Researcher: The target is 4a-hydroxytetrahydrobiopterin dehydratase from Alphaproteobacteria, possibly one domain of it: MESGSSSVLPPGWSGDERRIAKIFTFASFPQAIAFMVEVAFFCEAANHHPDWTNTYRRVSVELTTHDAGRVTEKDLRLARHMDEVHGRLTGR

The starting binder is a 116-residue nanobody: EVQLQASGGGLVQAGGSLRLSCAASRSISSFFITGWYRQAPGKQRELVASIFRAGDTYYPDSVKGRFAISRDNAENTVYLQMNSLKPEDTAVYYCNTATSRFKEFWGQGTQVTVSS

Modelled complex:
């Protein structure tokens, strides 16, 4: 478990106040799908959903809050959750 | 290029209040997001309050209803009002800010100690 000065934007994410993005990679296509399925449960509970695309072993993600036209805490929380799920599935 | 100075910490009895200040070396209206974090010994640093340029705020459940973040653009200062303090709130408190492109700046910490 990471202890430290935690950034506002989680590691590996890029972007600006309008949107943030990250590409997640996996060892296999089923693992990429498992990632999306697990994240989907968080999205439903939070009522906040990503703009994402799966291509083979990759999931490309963009996060923004459409009715605000910018990044909000909802996007930052979802980004952190995706990092947690990815870390768990890939053994990190 | 941006300097932040957190102050206002101290020793207080449980149930008491403190107000922390985070003074910025330049206009706080230019920051996209400003936040307060805390770190107790042996624990991970955690966010306790944030305020976006647009004015929306966020608090985790552990402090919601007890802490309030606010800002004063004229004084270039962001505040954290901490009420109903508990021994579990004992930590070093840090402020930070990020630009619209997520360039972050951190202040030095200020110690808050809540005695039972």
């Amino acid at each position: 478990m990471e202890s430290g000065s935690s950034s506002v934007l989680p590691p590996g994410w890029s972007g600006d106040e309008r949107r943030i993005a990250k590409i997640f990679t996996f060892a296999s296509f089923p693992q990429a799908i498992a990632f999306m399925v697990e994240v989907a449960f968080f999205c439903e509970a939070a009522n906040h959903h990503p703009d994402w695309t799966n291509t083979y072993r990759r999931v490309s993600v963009e996060l923004t809050t459409h009715d605000a036209g910018r990044v909000t805490e909802k996007d930052l929380r979802l980004a952190r959750h995706m990092d947690e799920v990815h870390g768990r599935l890939t053994g990190r | 290029e941006v300097q932040l100075q957190a102050s206002g910490g101290g020793l207080v009895q449980a149930g008491g209040s403190l107000r922390l200040s985070c003074a910025a070396s330049r206009s706080i209206s230019s920051f996209f997001i400003t936040g307060w974090y805390r770190q107790a010994p042996g624990k991970q640093r955690e966010l306790v309050a944030s305020i976006f340029r647009a004015g929306d705020t966020y608090y985790p459940d552990s402090v919601k209803g007890r802490f309030a973040i606010s800002r004063d653009n004229a004084e270039n200062t962001v505040y954290l009002q901490m009420n109903s303090l508990k021994p579990e709130d004992t930590a070093v408190y840090y402020c930070n800010t990020a630009t619209s492109r997520f360039k972050e700046f951190w202040g030095q910490g200020t110690q808050v100690t809540v005695s039972s």

Numbering is sequential along each chain, with no antibody scheme. How does the binder sit?

Modeller: All structures and binding changes here are computed, not measured. In the binder's CDR3, Phe102 lies against target Val8, Leu9, Gly15, Asp16 and Ile20, while Glu104 hydrogen-bonds to the backbone of target Val8 and Leu9. Phe32 in CDR1 rests on target Glu17 and Val71. From CDR2, Phe52 covers target Thr72 and Glu73, and Arg53 and Asp56 form salt bridges with target Glu17 and Arg70, respectively.

Researcher: That design is our incumbent, the best so far. Does the mutation Ser100Gly make it a better binder?

Modeller: No, it is predicted to be far poorer. Glycine keeps serine's backbone hydrogen bond with target Glu17 but no longer packs against it. Binder Tyr37 gains contacts with target Ser7 and Val8, while binder Phe102 and Glu104 lose some there. A more flexible CDR3 may be the cause.

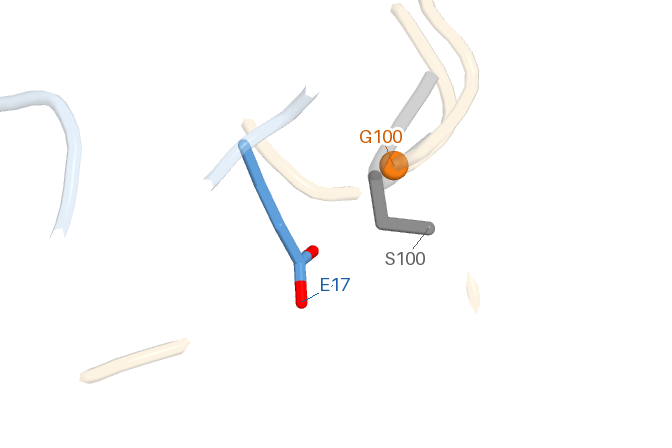
Ser100Gly beside target Glu17, with the old side chain in gray, the new in orange and target residues in blue. Here and below, any dashes link polar atoms that lie close in one sampled model; the description keeps to bonds found in a majority of the models.

Researcher: How does Ala54Phe, in CDR2, fare against the incumbent?

Modeller: It fares worse in the prediction. Alanine only grazes target Arg70, whereas the ring lies against it, so the added contact doesn't explain the loss.

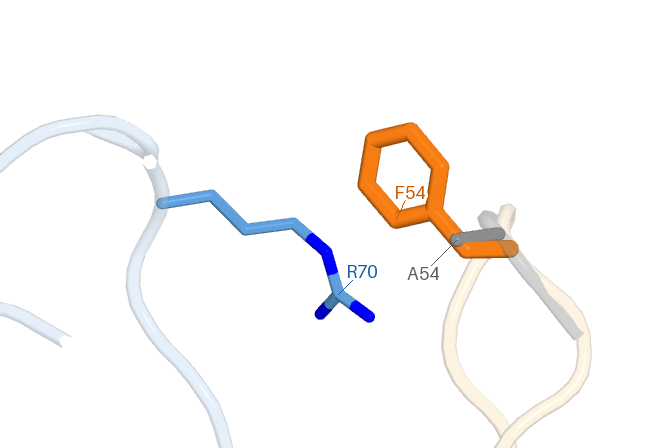
Ala54Phe beside target Arg70.

Researcher: And Ala54Leu: keep, cut or indifferent?

Modeller: Cut; predicted binding worsens sharply. Where alanine brushes target Arg70, leucine leaves the binder without a reliable placement. Both larger residues do worse, suggesting limited room here.

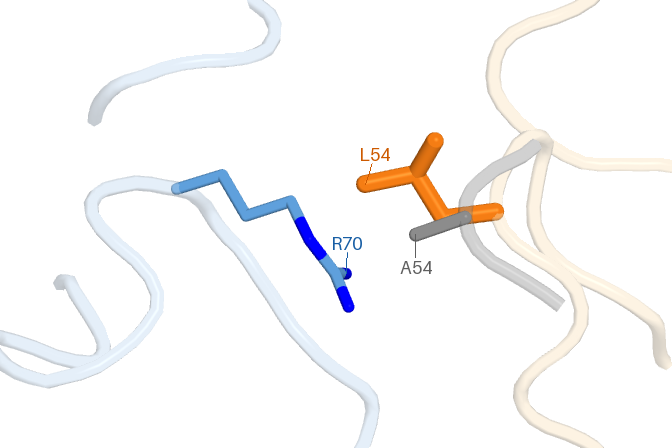
Ala54Leu beside target Arg70.

Researcher: Is the Phe102Ile variant a better binder?

Modeller: No, it is modelled as much poorer. Isoleucine still reaches target Leu9, Gly15 and Asp16 but loses Val8 and Ile20, and binder Tyr58 leaves target Arg77. A smaller, branched side chain probably cannot span the patch that the ring covers.

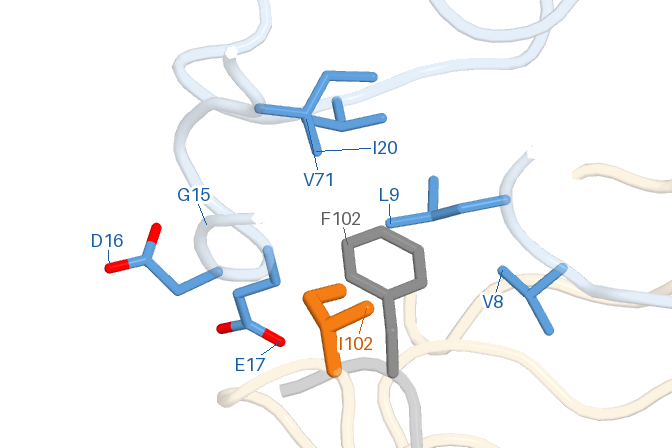
Phe102Ile among target Val8, Leu9, Gly15, Asp16 and Ile20.

Researcher: How does Phe52Ile compare?

Modeller: It is predicted to fare far worse. The ring rests on target Thr72 and Glu73, where a loop meets a helix, and with isoleucine no dependable complex emerges. Hydrophobicity alone seems insufficient.

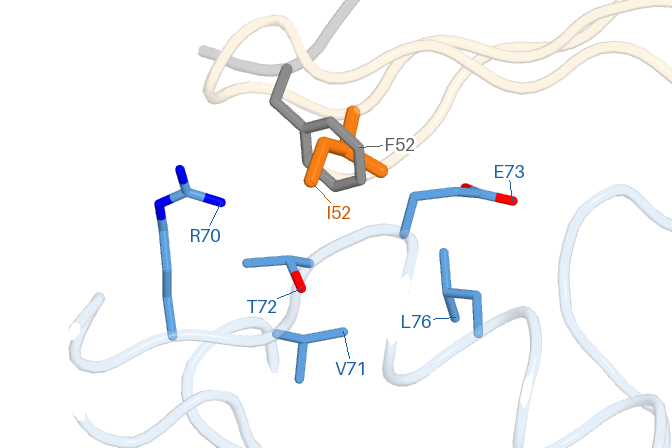
Phe52Ile near target Arg70, Val71, Thr72, Glu73 and Leu76.

Researcher: What is your call on Ser50Lys, in CDR2?

Modeller: Keep; predicted binding improves, and this variant becomes the incumbent. Serine scarcely reaches target Glu73, but lysine lies against it and forms a salt bridge. That plausibly outweighs the nearby positive charge of target Arg80 and the lost contact between binder Tyr58 and target Arg77.

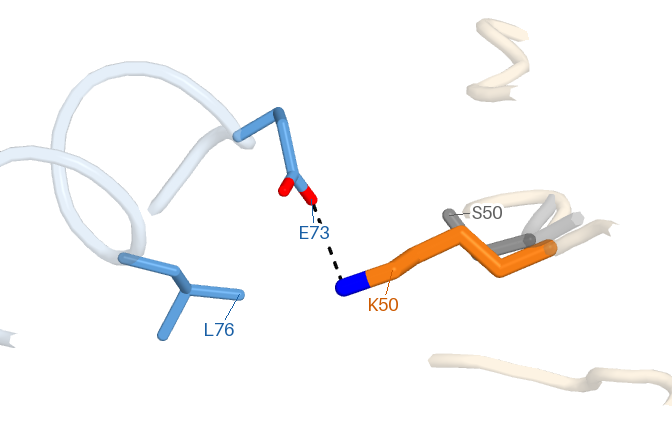
Ser50Lys with target Glu73 and Leu76.

Researcher: With Lys50 in the binder, is Phe32Tyr an improvement?

Modeller: No, it is expected to bind far more poorly. Phenylalanine sits on target Glu17 and Val71, and adding a hydroxyl leaves the binding mode uncertain. The site may lack room or a partner for that polar group.

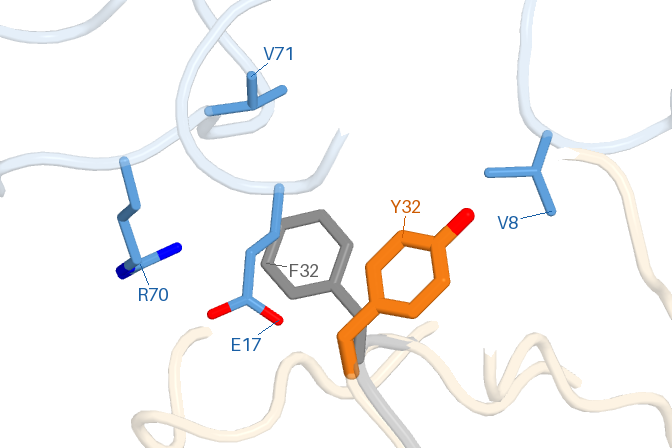
Phe32Tyr, laid onto the earlier design's pose, near target Val8, Glu17, Arg70 and Val71.

Researcher: How does Phe102Thr fare?

Modeller: Far worse, by prediction, and the binder has no trustworthy placement. Small, polar threonine presumably cannot replace the ring against hydrophobic target Val8, Leu9 and Ile20, which fits the isoleucine result.

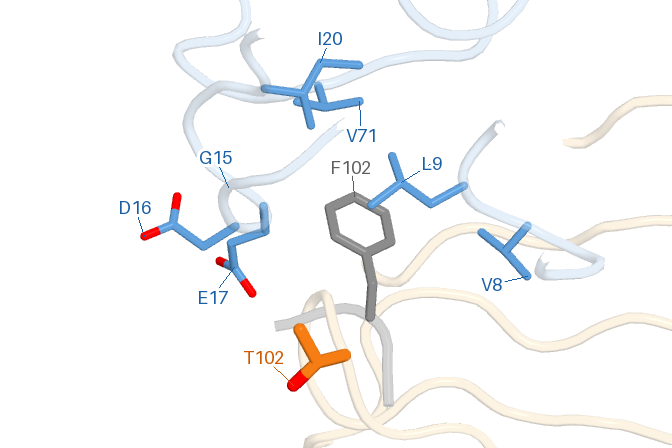
Phe102Thr, laid onto the earlier design's pose, among target Val8, Leu9, Gly15, Asp16 and Ile20.

Researcher: Keep, cut or indifferent on Glu104Ile?

Modeller: Cut; computed binding falls steeply. In the incumbent, glutamate lies along target Ser7 and Val8 and hydrogen-bonds to the latter's backbone. Isoleucine's side chain cannot make that bond, which may be why the variant finds no clear position.

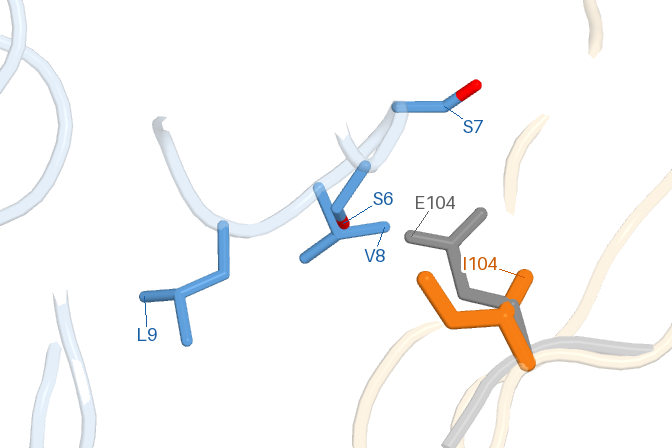
Glu104Ile, laid onto the earlier design's pose, along target Ser6 to Leu9.

Researcher: Does Phe32Asn give a better binder?

Modeller: No, a far poorer one is predicted, with no convincing arrangement on the target. A short, polar amide probably cannot reproduce the ring's packing against target Glu17 and Val71.

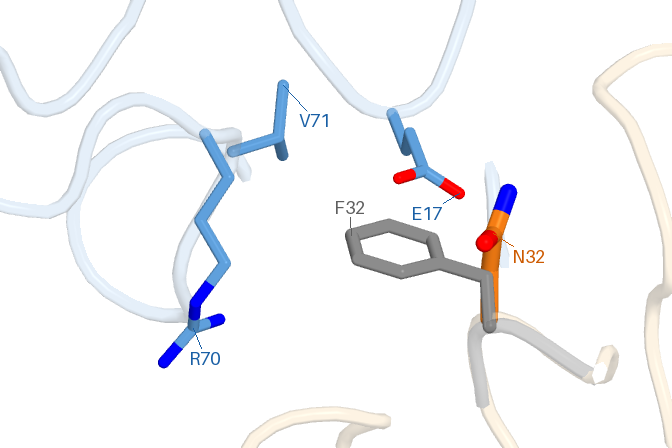
Phe32Asn, laid onto the earlier design's pose, near target Glu17, Arg70 and Val71.

Researcher: How does Lys50His do against the incumbent?

Modeller: It is predicted to fare better and takes over as incumbent. Histidine stays against target Glu73, trading the salt bridge for a hydrogen bond. Being mostly neutral, it may ease repulsion from target Arg80. Other gains could contribute too: binder Arg45 hydrogen-bonds to the backbone of target Ser6, binder Tyr58 returns to target Arg77, and binder Phe102 reaches target Val71.

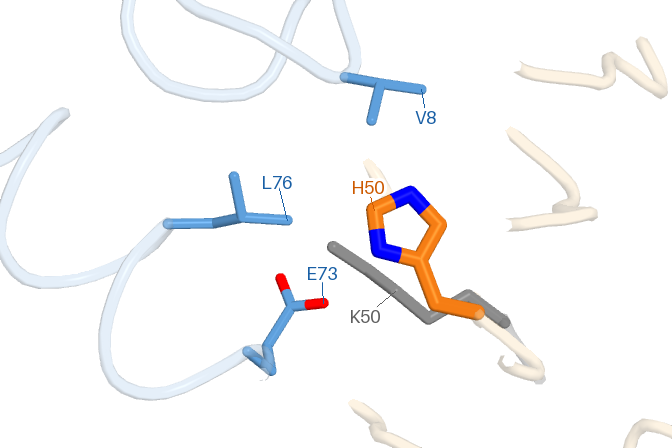
Lys50His with target Val8, Glu73 and Leu76.

Researcher: On the His50 binder, what is your call on Phe52Gly?

Modeller: Cut; modelled binding worsens greatly, and the complex becomes uncertain. Glycine leaves no side chain to cover target Thr72 and Glu73. Together with the isoleucine variant, this suggests that the broad ring matters.

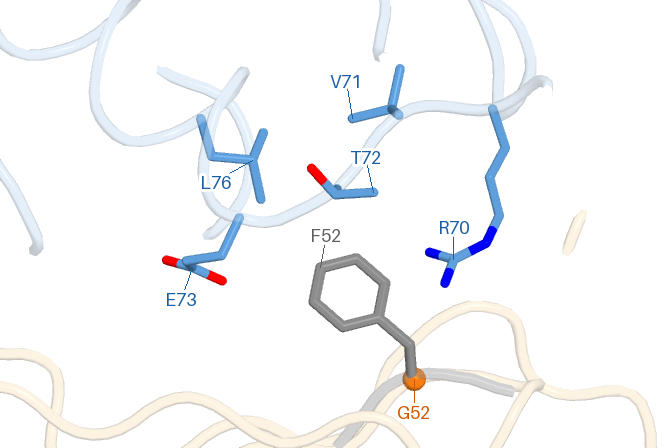
Phe52Gly, laid onto the earlier design's pose, near target Arg70 to Glu73 and Leu76.

Researcher: Is the Thr34Ser variant better?

Modeller: No, the two are predicted to be on par, so the incumbent keeps threonine. Neither residue at this CDR1 position touches the target consistently, which probably makes the methyl group dispensable.

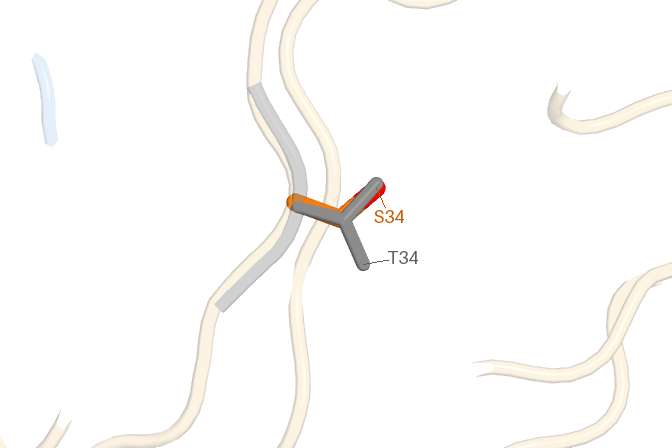
Thr34Ser, with no target residue close enough to be drawn.

Researcher: How does Phe32Arg fare?

Modeller: Much worse in the prediction. Arginine could in principle pair with target Glu17, but the variant cannot be placed reliably. A flexible, charged chain seems a poor substitute for the ring against that residue and target Val71.

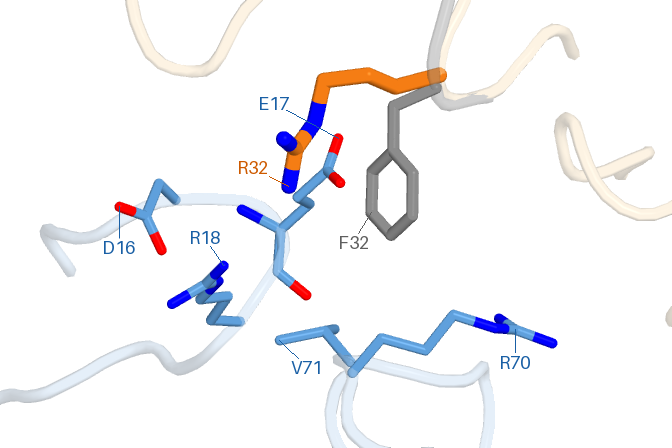
Phe32Arg, laid onto the earlier design's pose, near target Asp16, Glu17, Arg18, Arg70 and Val71.

Researcher: Glu104Val: keep, cut or indifferent?

Modeller: Cut; predicted binding worsens. Valine still touches target Val8 but loses glutamate's contact with target Ser7 and its hydrogen bonds to the backbone of target Val8 and Leu9. Binder Tyr37 also loses its packing against target Ser7, and binder Arg45 its bond to target Ser6. As with isoleucine, removing the carboxylate appears to loosen the hold on this loop.

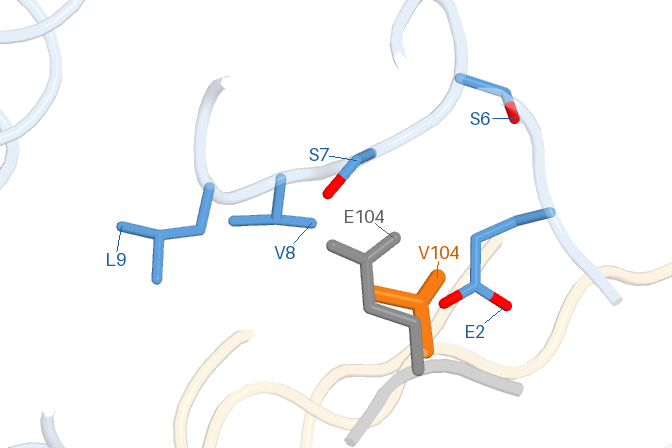
Glu104Val with target Glu2 and Ser6 to Leu9.

Researcher: Does Phe32Trp make a better binder than the incumbent?

Modeller: No, it is predicted to be far poorer. Tryptophan keeps target Glu17 and Val71 and adds Val8 and Leu76, and binder Phe52 also reaches that leucine. However, binder Ala98 loses target Val8, and binder Phe102 loses target Val8 and Val71. The larger ring may gain its contacts by crowding out CDR3.

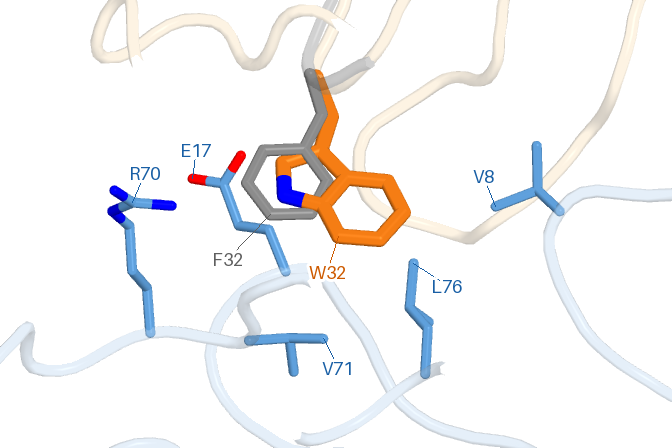
Phe32Trp among target Val8, Glu17, Arg70, Val71 and Leu76.

Researcher: Which design is best overall?

Modeller: The one carrying only Ser50His, reached by way of lysine. It is predicted to bind far better than the start, and its interface is modelled with confidence: EVQLQASGGGLVQAGGSLRLSCAASRSISSFFITGWYRQAPGKQRELVAHIFRAGDTYYPDSVKGRFAISRDNAENTVYLQMNSLKPEDTAVYYCNTATSRFKEFWGQGTQVTVSS

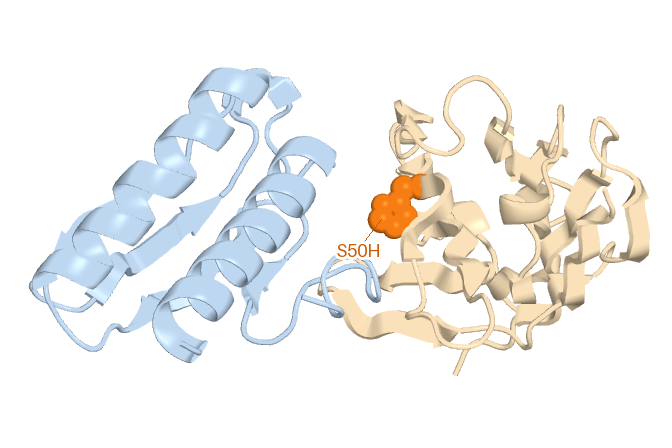
The whole final complex, with the target in pale blue, the binder in pale orange and the changed side chain, His50, as orange spheres.

Researcher: What does this target want from a binder?

Modeller: The predictions favor phenylalanine at binder position 32 against target Glu17 and Val71, at 52 over target Thr72 and Glu73, and at 102 across the patch around target Val8, Leu9 and Ile20. Fit seems especially strict at 32, where even tyrosine and tryptophan are costly.

Around those rings, they favor well-placed polar groups. Binder Glu104 holds the backbone of the target's N-terminal loop, and binder Ser100 sits against target Glu17. Binder position 50 does best with a side chain that reaches and bonds to target Glu73, apparently preferring one that brings no positive charge near target Arg80. The salt bridges from binder Arg53 and Asp56 persist, though no variant tests them.

On the binder, the predictions argue against replacing those phenylalanines, adding hydrophobic bulk at 54, using glycine at 100, or putting a branched hydrophobic residue at 104. They also suggest judging any new contact by what it displaces.